Biochemist: A phenylalanine on a helix is the only aromatic residue in this site, on a STAS domain-containing protein from Arthrobacter.

The target sequence is: MRELRSGAVPAARSKLKVMVRLDVDMAAAHIRIRGTVTERNLGAVYAVVRRACTFAGGMAVVLDLRQAVVGAVPMADLHSARRTGQLPPATGPASVPCRLEVLEPAAA

The starting minibinder, 63 residues long, is: GPPGFLLDLDGFKPDIIIIETKKKRVIIEIKSPKDAKKVDKLIKEKIKESKKENEPITIIFYI

Structure prediction before any mutation:
């Protein structure tokens, strides 16, 4: 797909649409992302996940990327966080434990 | 208390927040850091209310 490069459109970054649902019956947070997740904005995704982990009772967070476009490097980073159960720290050395599930964009 | 759920997102600052429950939708524009603190306090209150009412709450924003 070719992107339009009209002179009227700046090279600004597209914002991510973030929908956080807190489901009190299951003590879980569901985070749906729409937009393009890049190395540049992956930190924002982790910031939202960290905050949701604070409010989820069972510390379970579902990151729903099925409606997002996710770059290969961010996807690998997210799989590492899912695998280890540790979110990258915002500041300082301490990582944040979180049971993270990731719903990936469809492969085909 | 300290900054809360959405508005201390490591420098990523939403300008519009939508809070939805089954009964109500609230749309809030954030124009300054003082607005952000007030909105975050409101979000904490709404989360407490949703737990008491045993209903889900959805928070929508752009970053």
């Amino acid at each position: 797909m070719r992107e339009l490069r009209s002179g009227a459109v700046p090279a600004a970054r597209s914002k991510l649409k973030v929908m956080v649902r807190l489901d009190v019956d299951m003590a879980a947070a569901h985070i749906r992302i729409r937009g393009t997740v890049t190395e540049r904005n992956l930190g924002a995704v982790y910031a939202v996940v960290r905050r949701a982990c604070t409010f989820a009772g069972g510390m379970a967070v579902v990151l729903d990327l099925r409606q997002a476009v996710v770059g290969a490097v961010p996807m690998a980073d997210l799989h590492s966080a899912r695998r280890t159960g540790q979110l990258p720290p915002a500041t300082g050395p301490a990582s944040v434990p979180c049971r993270l599930e990731v719903l990936e964009p469809a492969a085909a | 208390g300290p900054p809360g759920f959405l508005l201390d997102l490591d420098g990523f600052k939403p300008d519009i927040i939508i809070i939805e429950t089954k009964k109500k939708r609230v749309i809030i524009e954030i124009k300054s850091p003082k607005d952000a603190k007030k909105v975050d306090k409101l979000i904490k209150e709404k989360i407490k209310e949703s737990k008491k009412e045993n209903e889900p709450i959805t928070i929508i924003f752009y970053i």

How do they meet?

Structural biologist: The binder's strand 3 pairs with target strand residues L16 to L22, while its helix 1 lies against the target helix spanning A44 to F55. All structures and outcomes here are computed, with no measured affinities behind them.

Biochemist: Round 1 is F5D+E55L. What happens?

Structural biologist: F5, in helix 1, rests on target V20, R51, A52 and F55; loop residue E55 grazes target V24. The pair is predicted to be tolerated, and the starting design stays. L55 still grazes V24, while D5 has no lasting contact. The contacts don't explain why losing the ring costs so little.

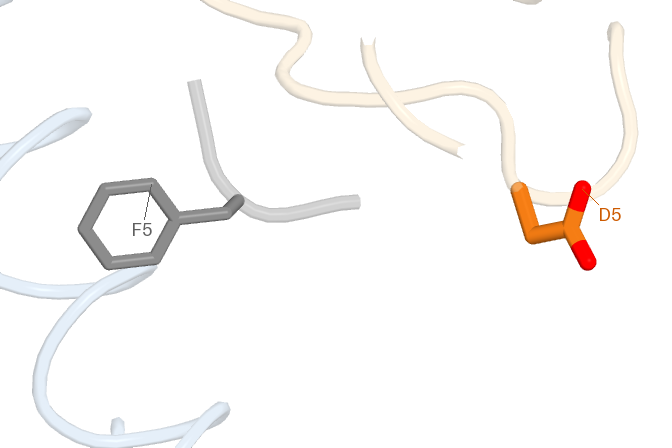
F5D, with the old binder overlaid on the new pose, shows the old side chain gray and the new orange; target residues, blue elsewhere, are too distant to appear. Here and below, any dashes link polar atoms that lie close in one sampled model; the description keeps to bonds found in a majority of the models.

Biochemist: Round 2 brings F5W+I59L+I60T.

Structural biologist: F5 has those same partners. In strand 3, I59 pairs with target V20 and I60 touches target K17 and M19. The modelled interface improves, making this the best design so far. L59 and T60 preserve those contacts, and W5 meets target V20, L22, R51 and A52. Binder strand 2 also engages target E3 and L4. The larger ring plausibly bridges the target's strand and helix better, though its contribution isn't isolated.

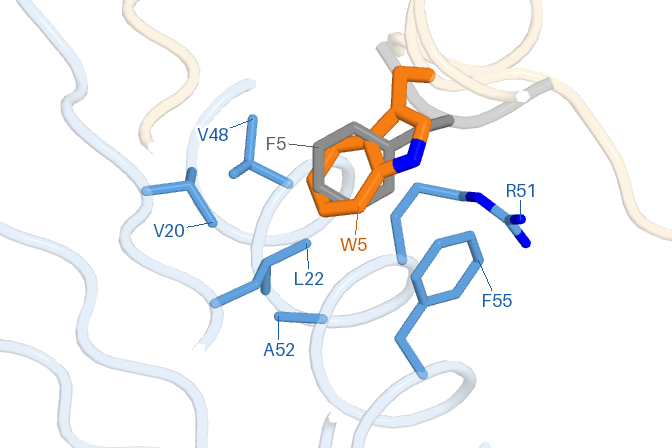
F5W among target V20, L22, R51 and A52, with the old binder overlaid on the new pose.

Biochemist: What about W5D+R25A in round 3?

Structural biologist: W5 occupies that patch, and R25, in strand 2, brushes target V9. This is a poorer predicted binder. D5 makes a backbone hydrogen bond to target R51, which probably cannot replace the ring's nonpolar packing.

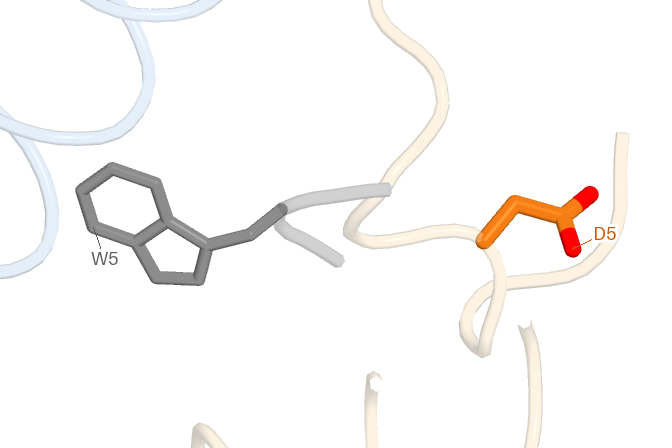
W5D, with the old binder overlaid on the new pose and no target residue near enough to draw.

Biochemist: And round 4, K51G+N54K?

Structural biologist: K51, in helix 2, has no stable partner in this design; loop residue N54 skims target V24 and D25. The pair is predicted to be advantageous and is carried forward. G51 lightly touches those residues, and K54 forms a salt bridge with D25, while binder D15 regains one with target K15. Charge pairing may explain the gain.

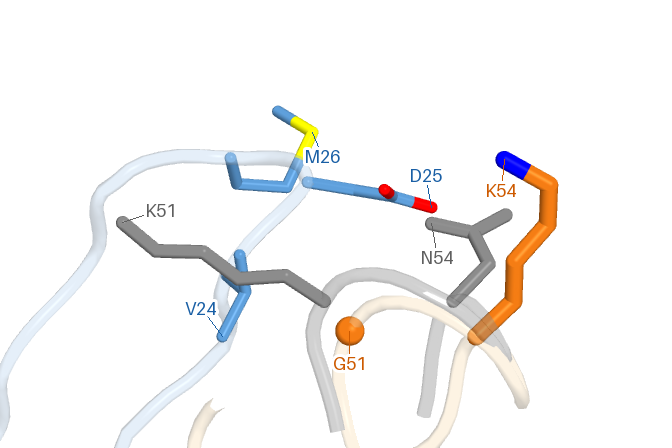
K51G+N54K beside target V24, D25 and M26.

Biochemist: Round 5 is E29D+S50N+Y62L.

Structural biologist: E29, in strand 2, forms a salt bridge with target R2 and touches L4. S50, in helix 2, grazes target V24, and Y62, in strand 3, covers target V9, A12 and K17. The modelled interface deteriorates. D29 and N50 lack steady contacts, and L62 keeps only K17. Shorter reach at 29 and 62 may be responsible.

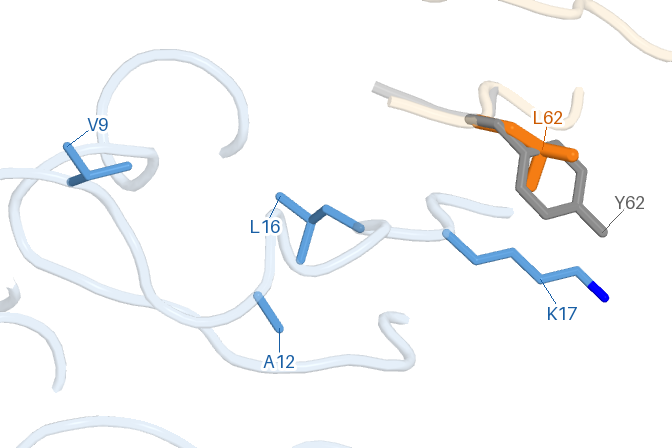
Y62L beside target V9, A12, L16 and K17.

Biochemist: How does E45K+K48E+S50A fare in round 6?

Structural biologist: All sit in helix 2, and only S50 brushes the target, at V24. The prediction is essentially unchanged, so they aren't kept. None of the new side chains holds a target contact, which probably explains why even the charge reversals matter little.

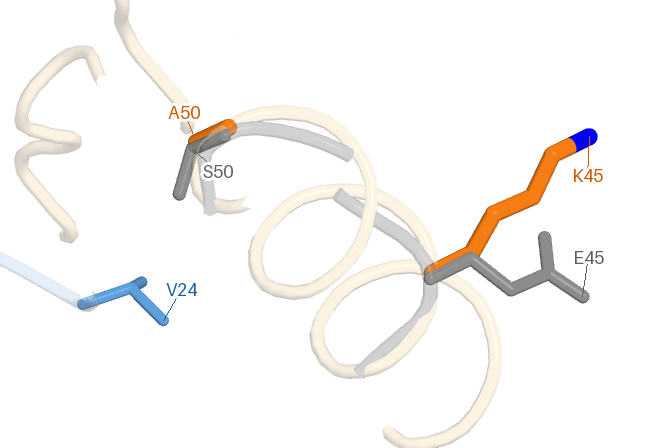
E45K+S50A with target V24.

Biochemist: Round 7 combines L9F+F61M+I63R.

Structural biologist: L9, in helix 1, skims target A47 and V48. F61, in strand 3, lies against target V20, and terminal I63 against target A44. The predicted loss is large. F9 meets target T91, M61 packs against target V18 instead, and R63 loses A44, although the backbone pairing survives. Disturbed nonpolar packing is a plausible cause, and the salt bridges to target K15 and D25 also go.

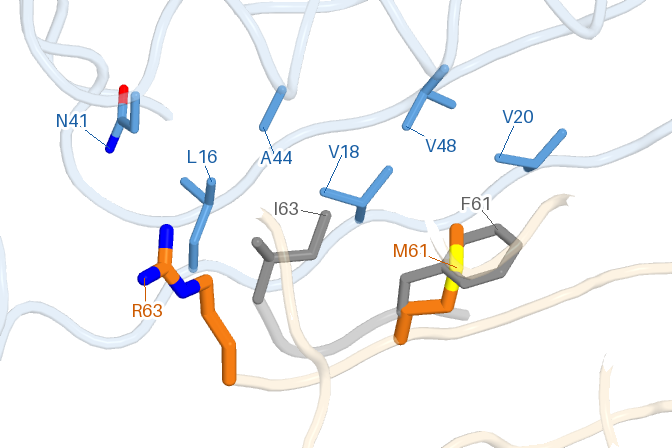
F61M+I63R near target L16, V18, V20 and A44.

Biochemist: What does I28F+G51R do in round 8?

Structural biologist: I28, in strand 2, just reaches target R2, and G51 grazes target V24 and D25. Predicted binding holds level, leaving the best design so far in place. F28 contacts target M1 and E3; the new arginine lies against target V24 and F55, hydrogen-bonding to the latter's backbone. Losing the salt bridges to target K15 and D25 may offset these additions.

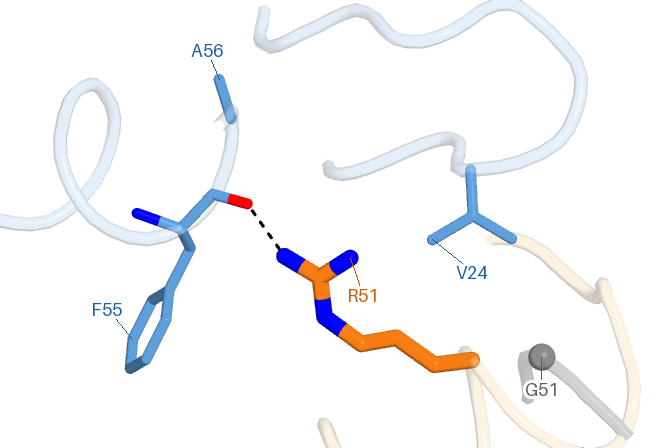
G51R beside target V24, F55 and A56.

Biochemist: Round 9 is G4D+I57D.

Structural biologist: Loop residue G4 brushes target R51. I57, in strand 3, both pairs with target L22 and packs against it. The variant is far less likely to bind, by the model, and cannot be placed reliably. A charge against leucine could be costly, as could losing glycine's flexibility.

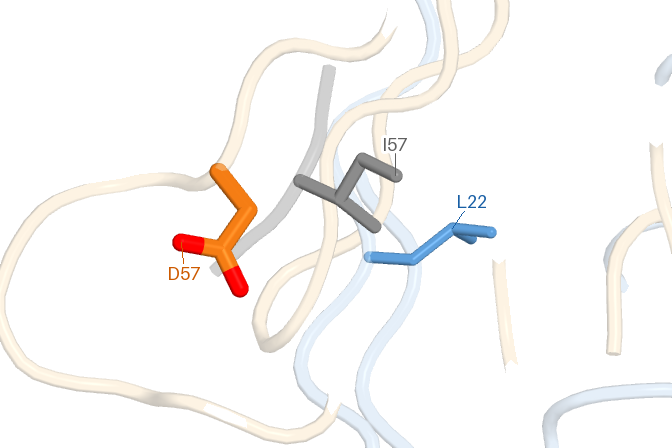
I57D beside target L22, with the variant overlaid on the earlier pose.

Biochemist: And W5F+F12Y in round 10?

Structural biologist: W5 touches target V20, L22, R51 and A52; F12, also in helix 1, touches target R40, N41 and A44. The result is a predicted loss. F5 reaches only target R51 and F55, while Y12 meets target G43 and A44, hydrogen-bonding to A44's backbone. The smaller ring at 5 may reach the target strand less well.

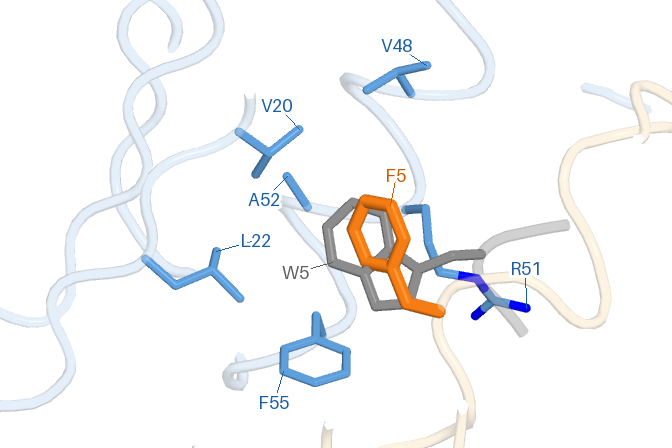
W5F among target V20, L22, R51 and F55.

Biochemist: Round 11 has W5V+S50M.

Structural biologist: W5 spans the target's strand and helix, and S50 skims target V24. The modelled interface deteriorates sharply. V5 scarcely reaches target R51, M50 finds no partner, and binder I47 leaves target L22. Valine is hydrophobic but probably too small here.

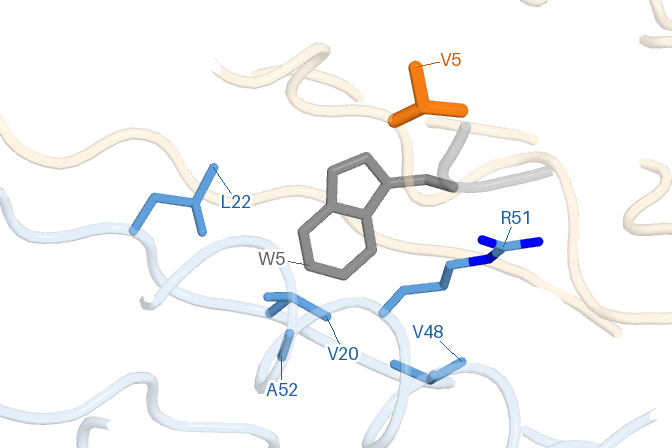
W5V among target V20, L22, R51 and A52.

Biochemist: What of round 12, I16V+V26I?

Structural biologist: I16, in strand 1, touches target P10; V26, in strand 2, touches target E3. The pair is predicted to be tolerated but isn't adopted. Both replacements keep their partners, as seems reasonable for such conservative substitutions.

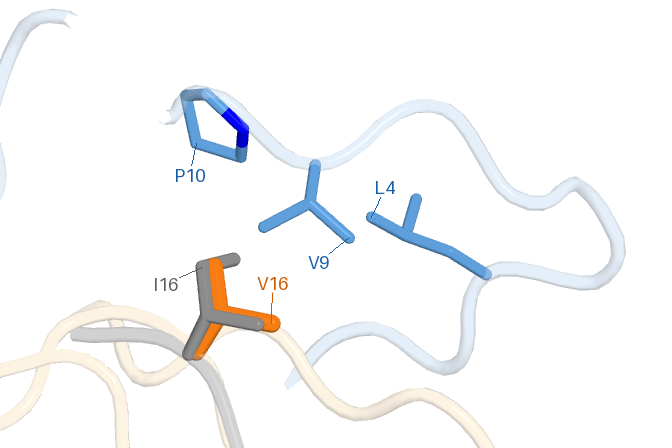
I16V near target L4, V9 and P10.

Biochemist: Round 13 is P3V+D15Y+L59F.

Structural biologist: Loop residue P3 makes a backbone hydrogen bond to target R51. D15, in strand 1, forms a salt bridge with target K15, and L59 pairs with target V20. A poorer predicted binder results. The backbone bonds persist and F59 adds packing against target L22, but Y15 loses the salt bridge and binder I63 leaves target A44. Those losses may outweigh the addition, though that bridge also vanishes in tolerated variants.

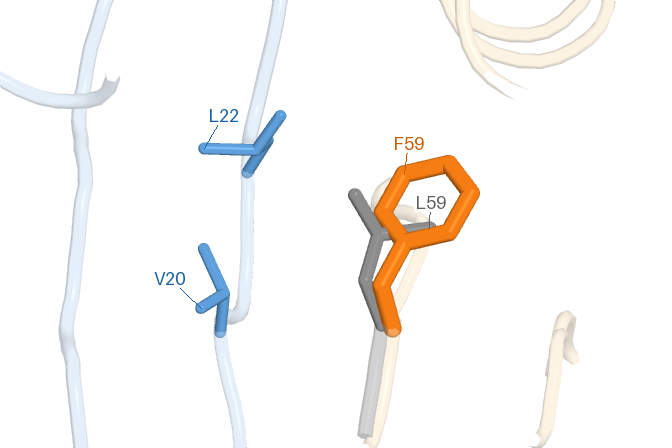
L59F beside target V20 and L22.

Biochemist: How about W5E+L59Q in round 14?

Structural biologist: W5 covers the patch around target V20, whose backbone pairs with L59. Together the substitutions are predicted to be severely damaging, and no dependable binding arrangement emerges. Polar side chains presumably suit this largely nonpolar region badly.

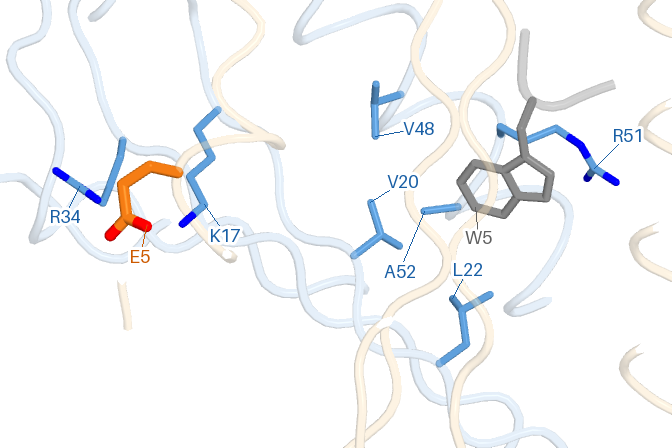
W5E near target V20, L22, R51 and A52, with the variant overlaid on the earlier pose.

Biochemist: Round 15 brings I27P+F61R.

Structural biologist: I27, in strand 2, pairs with target L4 and touches V9; F61 pairs with target V18 and touches V20. This is a much poorer predicted binder, and it sits differently. P27 loses its contacts, and R61 retains only backbone pairing. Proline lacks the amide hydrogen used in strand pairing, and arginine brings charge near valines, so either could contribute.

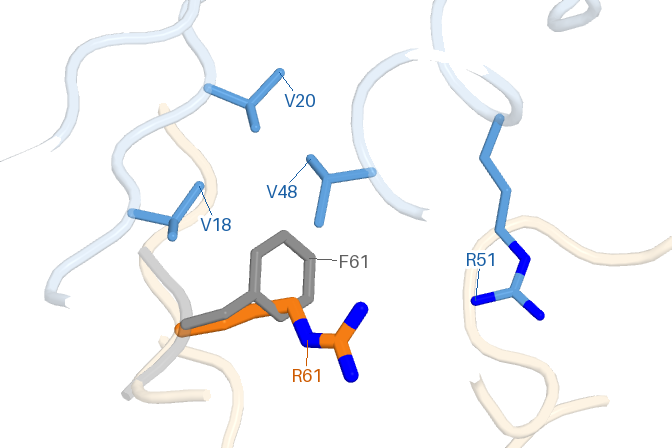
F61R among target V18, V20, V48 and R51.

Biochemist: And round 16, F12E+S50P?

Structural biologist: F12 rests against target R40, N41 and A44, while S50 grazes target V24. A large predicted loss follows. The binder shifts, neither new residue holds a contact, and binder I47 loses target L22. Removing the ring may loosen helix 1's hold, while proline may distort helix 2.

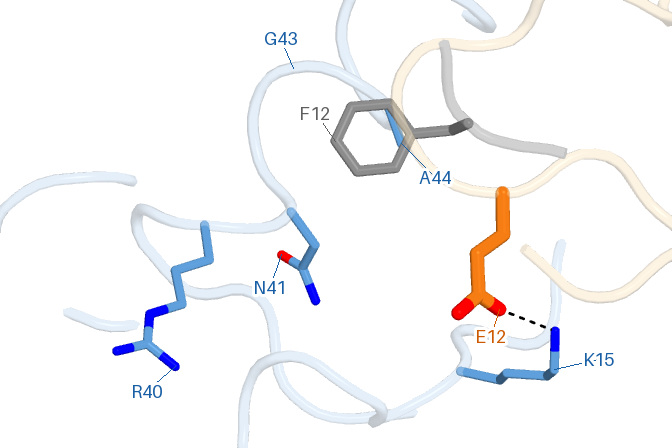
F12E near target R40, N41, G43 and A44.

Biochemist: Round 17 is P56W+F61W.

Structural biologist: Loop residue P56 leans on target R21, and F61 on target V20. By the model, the variant is less likely to bind. W56 keeps R21 and W61 spreads across target V18, V20 and V48, but binder K54 loses its salt bridge. Crowding is possible, though the contacts offer no clear explanation.

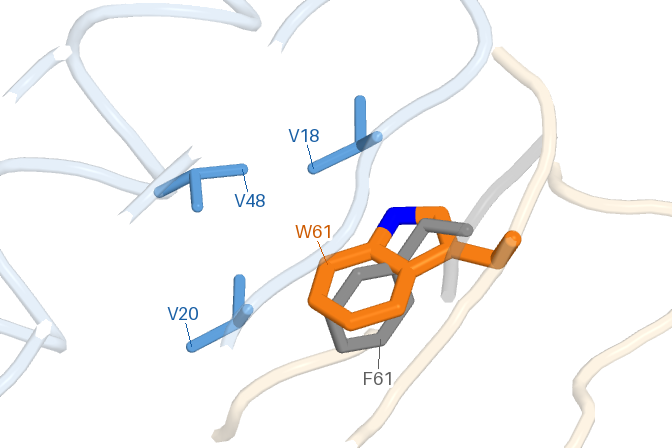
F61W against target V18, V20 and V48.

Biochemist: What happens with D10S+I16M in round 18?

Structural biologist: D10, in helix 1, brushes target G43, and I16 touches target P10. The modelled interface improves, and this becomes the best design so far. Neither new residue has a steady target contact, but binder D8 gains a salt bridge with target R51, and binder L9 settles against target A44 and V48. The benefit looks indirect, perhaps through better seating of helix 1.

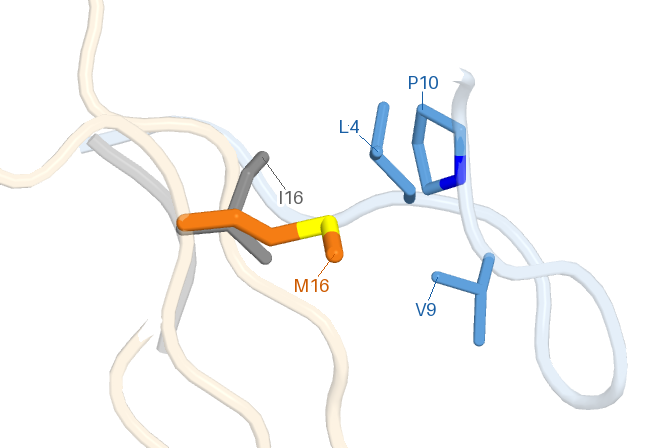
I16M near target L4, V9 and P10.

Biochemist: Round 19 has W5Y+E29G.

Structural biologist: W5 still touches target V20, L22, R51 and A52, whereas E29 now has no stable partner. The pair is predicted to be very damaging. The binder moves, Y5 keeps only R51, and G29 makes no lasting contact. Tyrosine may cover the patch less well, and glycine may destabilize strand 2.

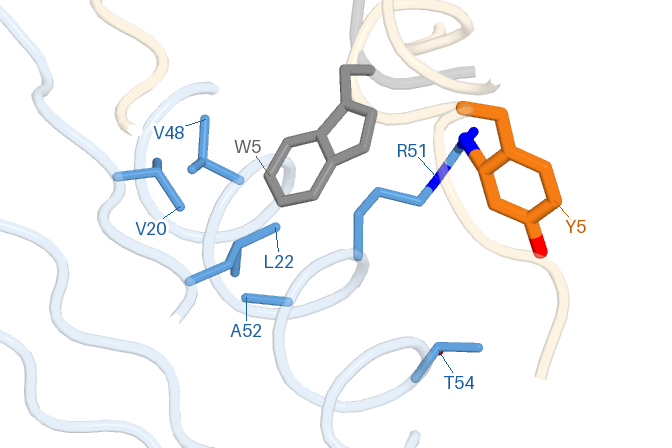
W5Y among target V20, L22, R51 and A52.

Biochemist: Which design comes out best overall?

Structural biologist: The one from round 18, carrying F5W+D10S+I16M+K51G+N54K+I59L+I60T. It is a far better predicted binder than the start, with a confidently modelled interface.

Its sequence is: GPPGWLLDLSGFKPDMIIIETKKKRVIIEIKSPKDAKKVDKLIKEKIKESGKEKEPITLTFYI

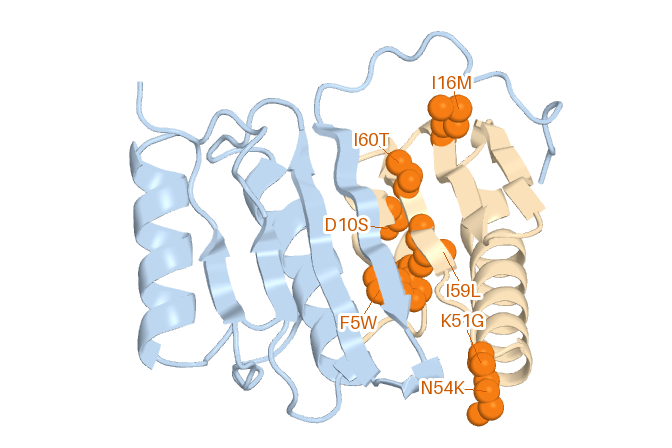
The final complex, with the target pale blue, the binder pale orange and side chains that differ from the start as orange spheres.

Biochemist: So what does this target want from a binder?

Structural biologist: The predictions favor a strand whose positions 57, 59, 61 and 63 pair with target L22, V20, V18 and L16 and carry hydrophobic side chains, here isoleucine, leucine, phenylalanine and isoleucine. Binder T60 and Y62 cover target K17, and binder I47 adds packing against target L22.

On helix 1, they favor tryptophan at 5, spanning the target's strand and helix, with leucine at 9 and phenylalanine at 12 around target A44. At the edges, complementary charges appear useful: binder D8 for target R51, and possibly K54 for target D25, although that bridge is not among the final design's main contacts.

They disfavor charges at the strand's hydrophobic positions, bulkier rings at 59 or 61, smaller replacements for W5, and proline within strand 2 or helix 2. Each of these preferences is an inference, because the substitutions come in combinations.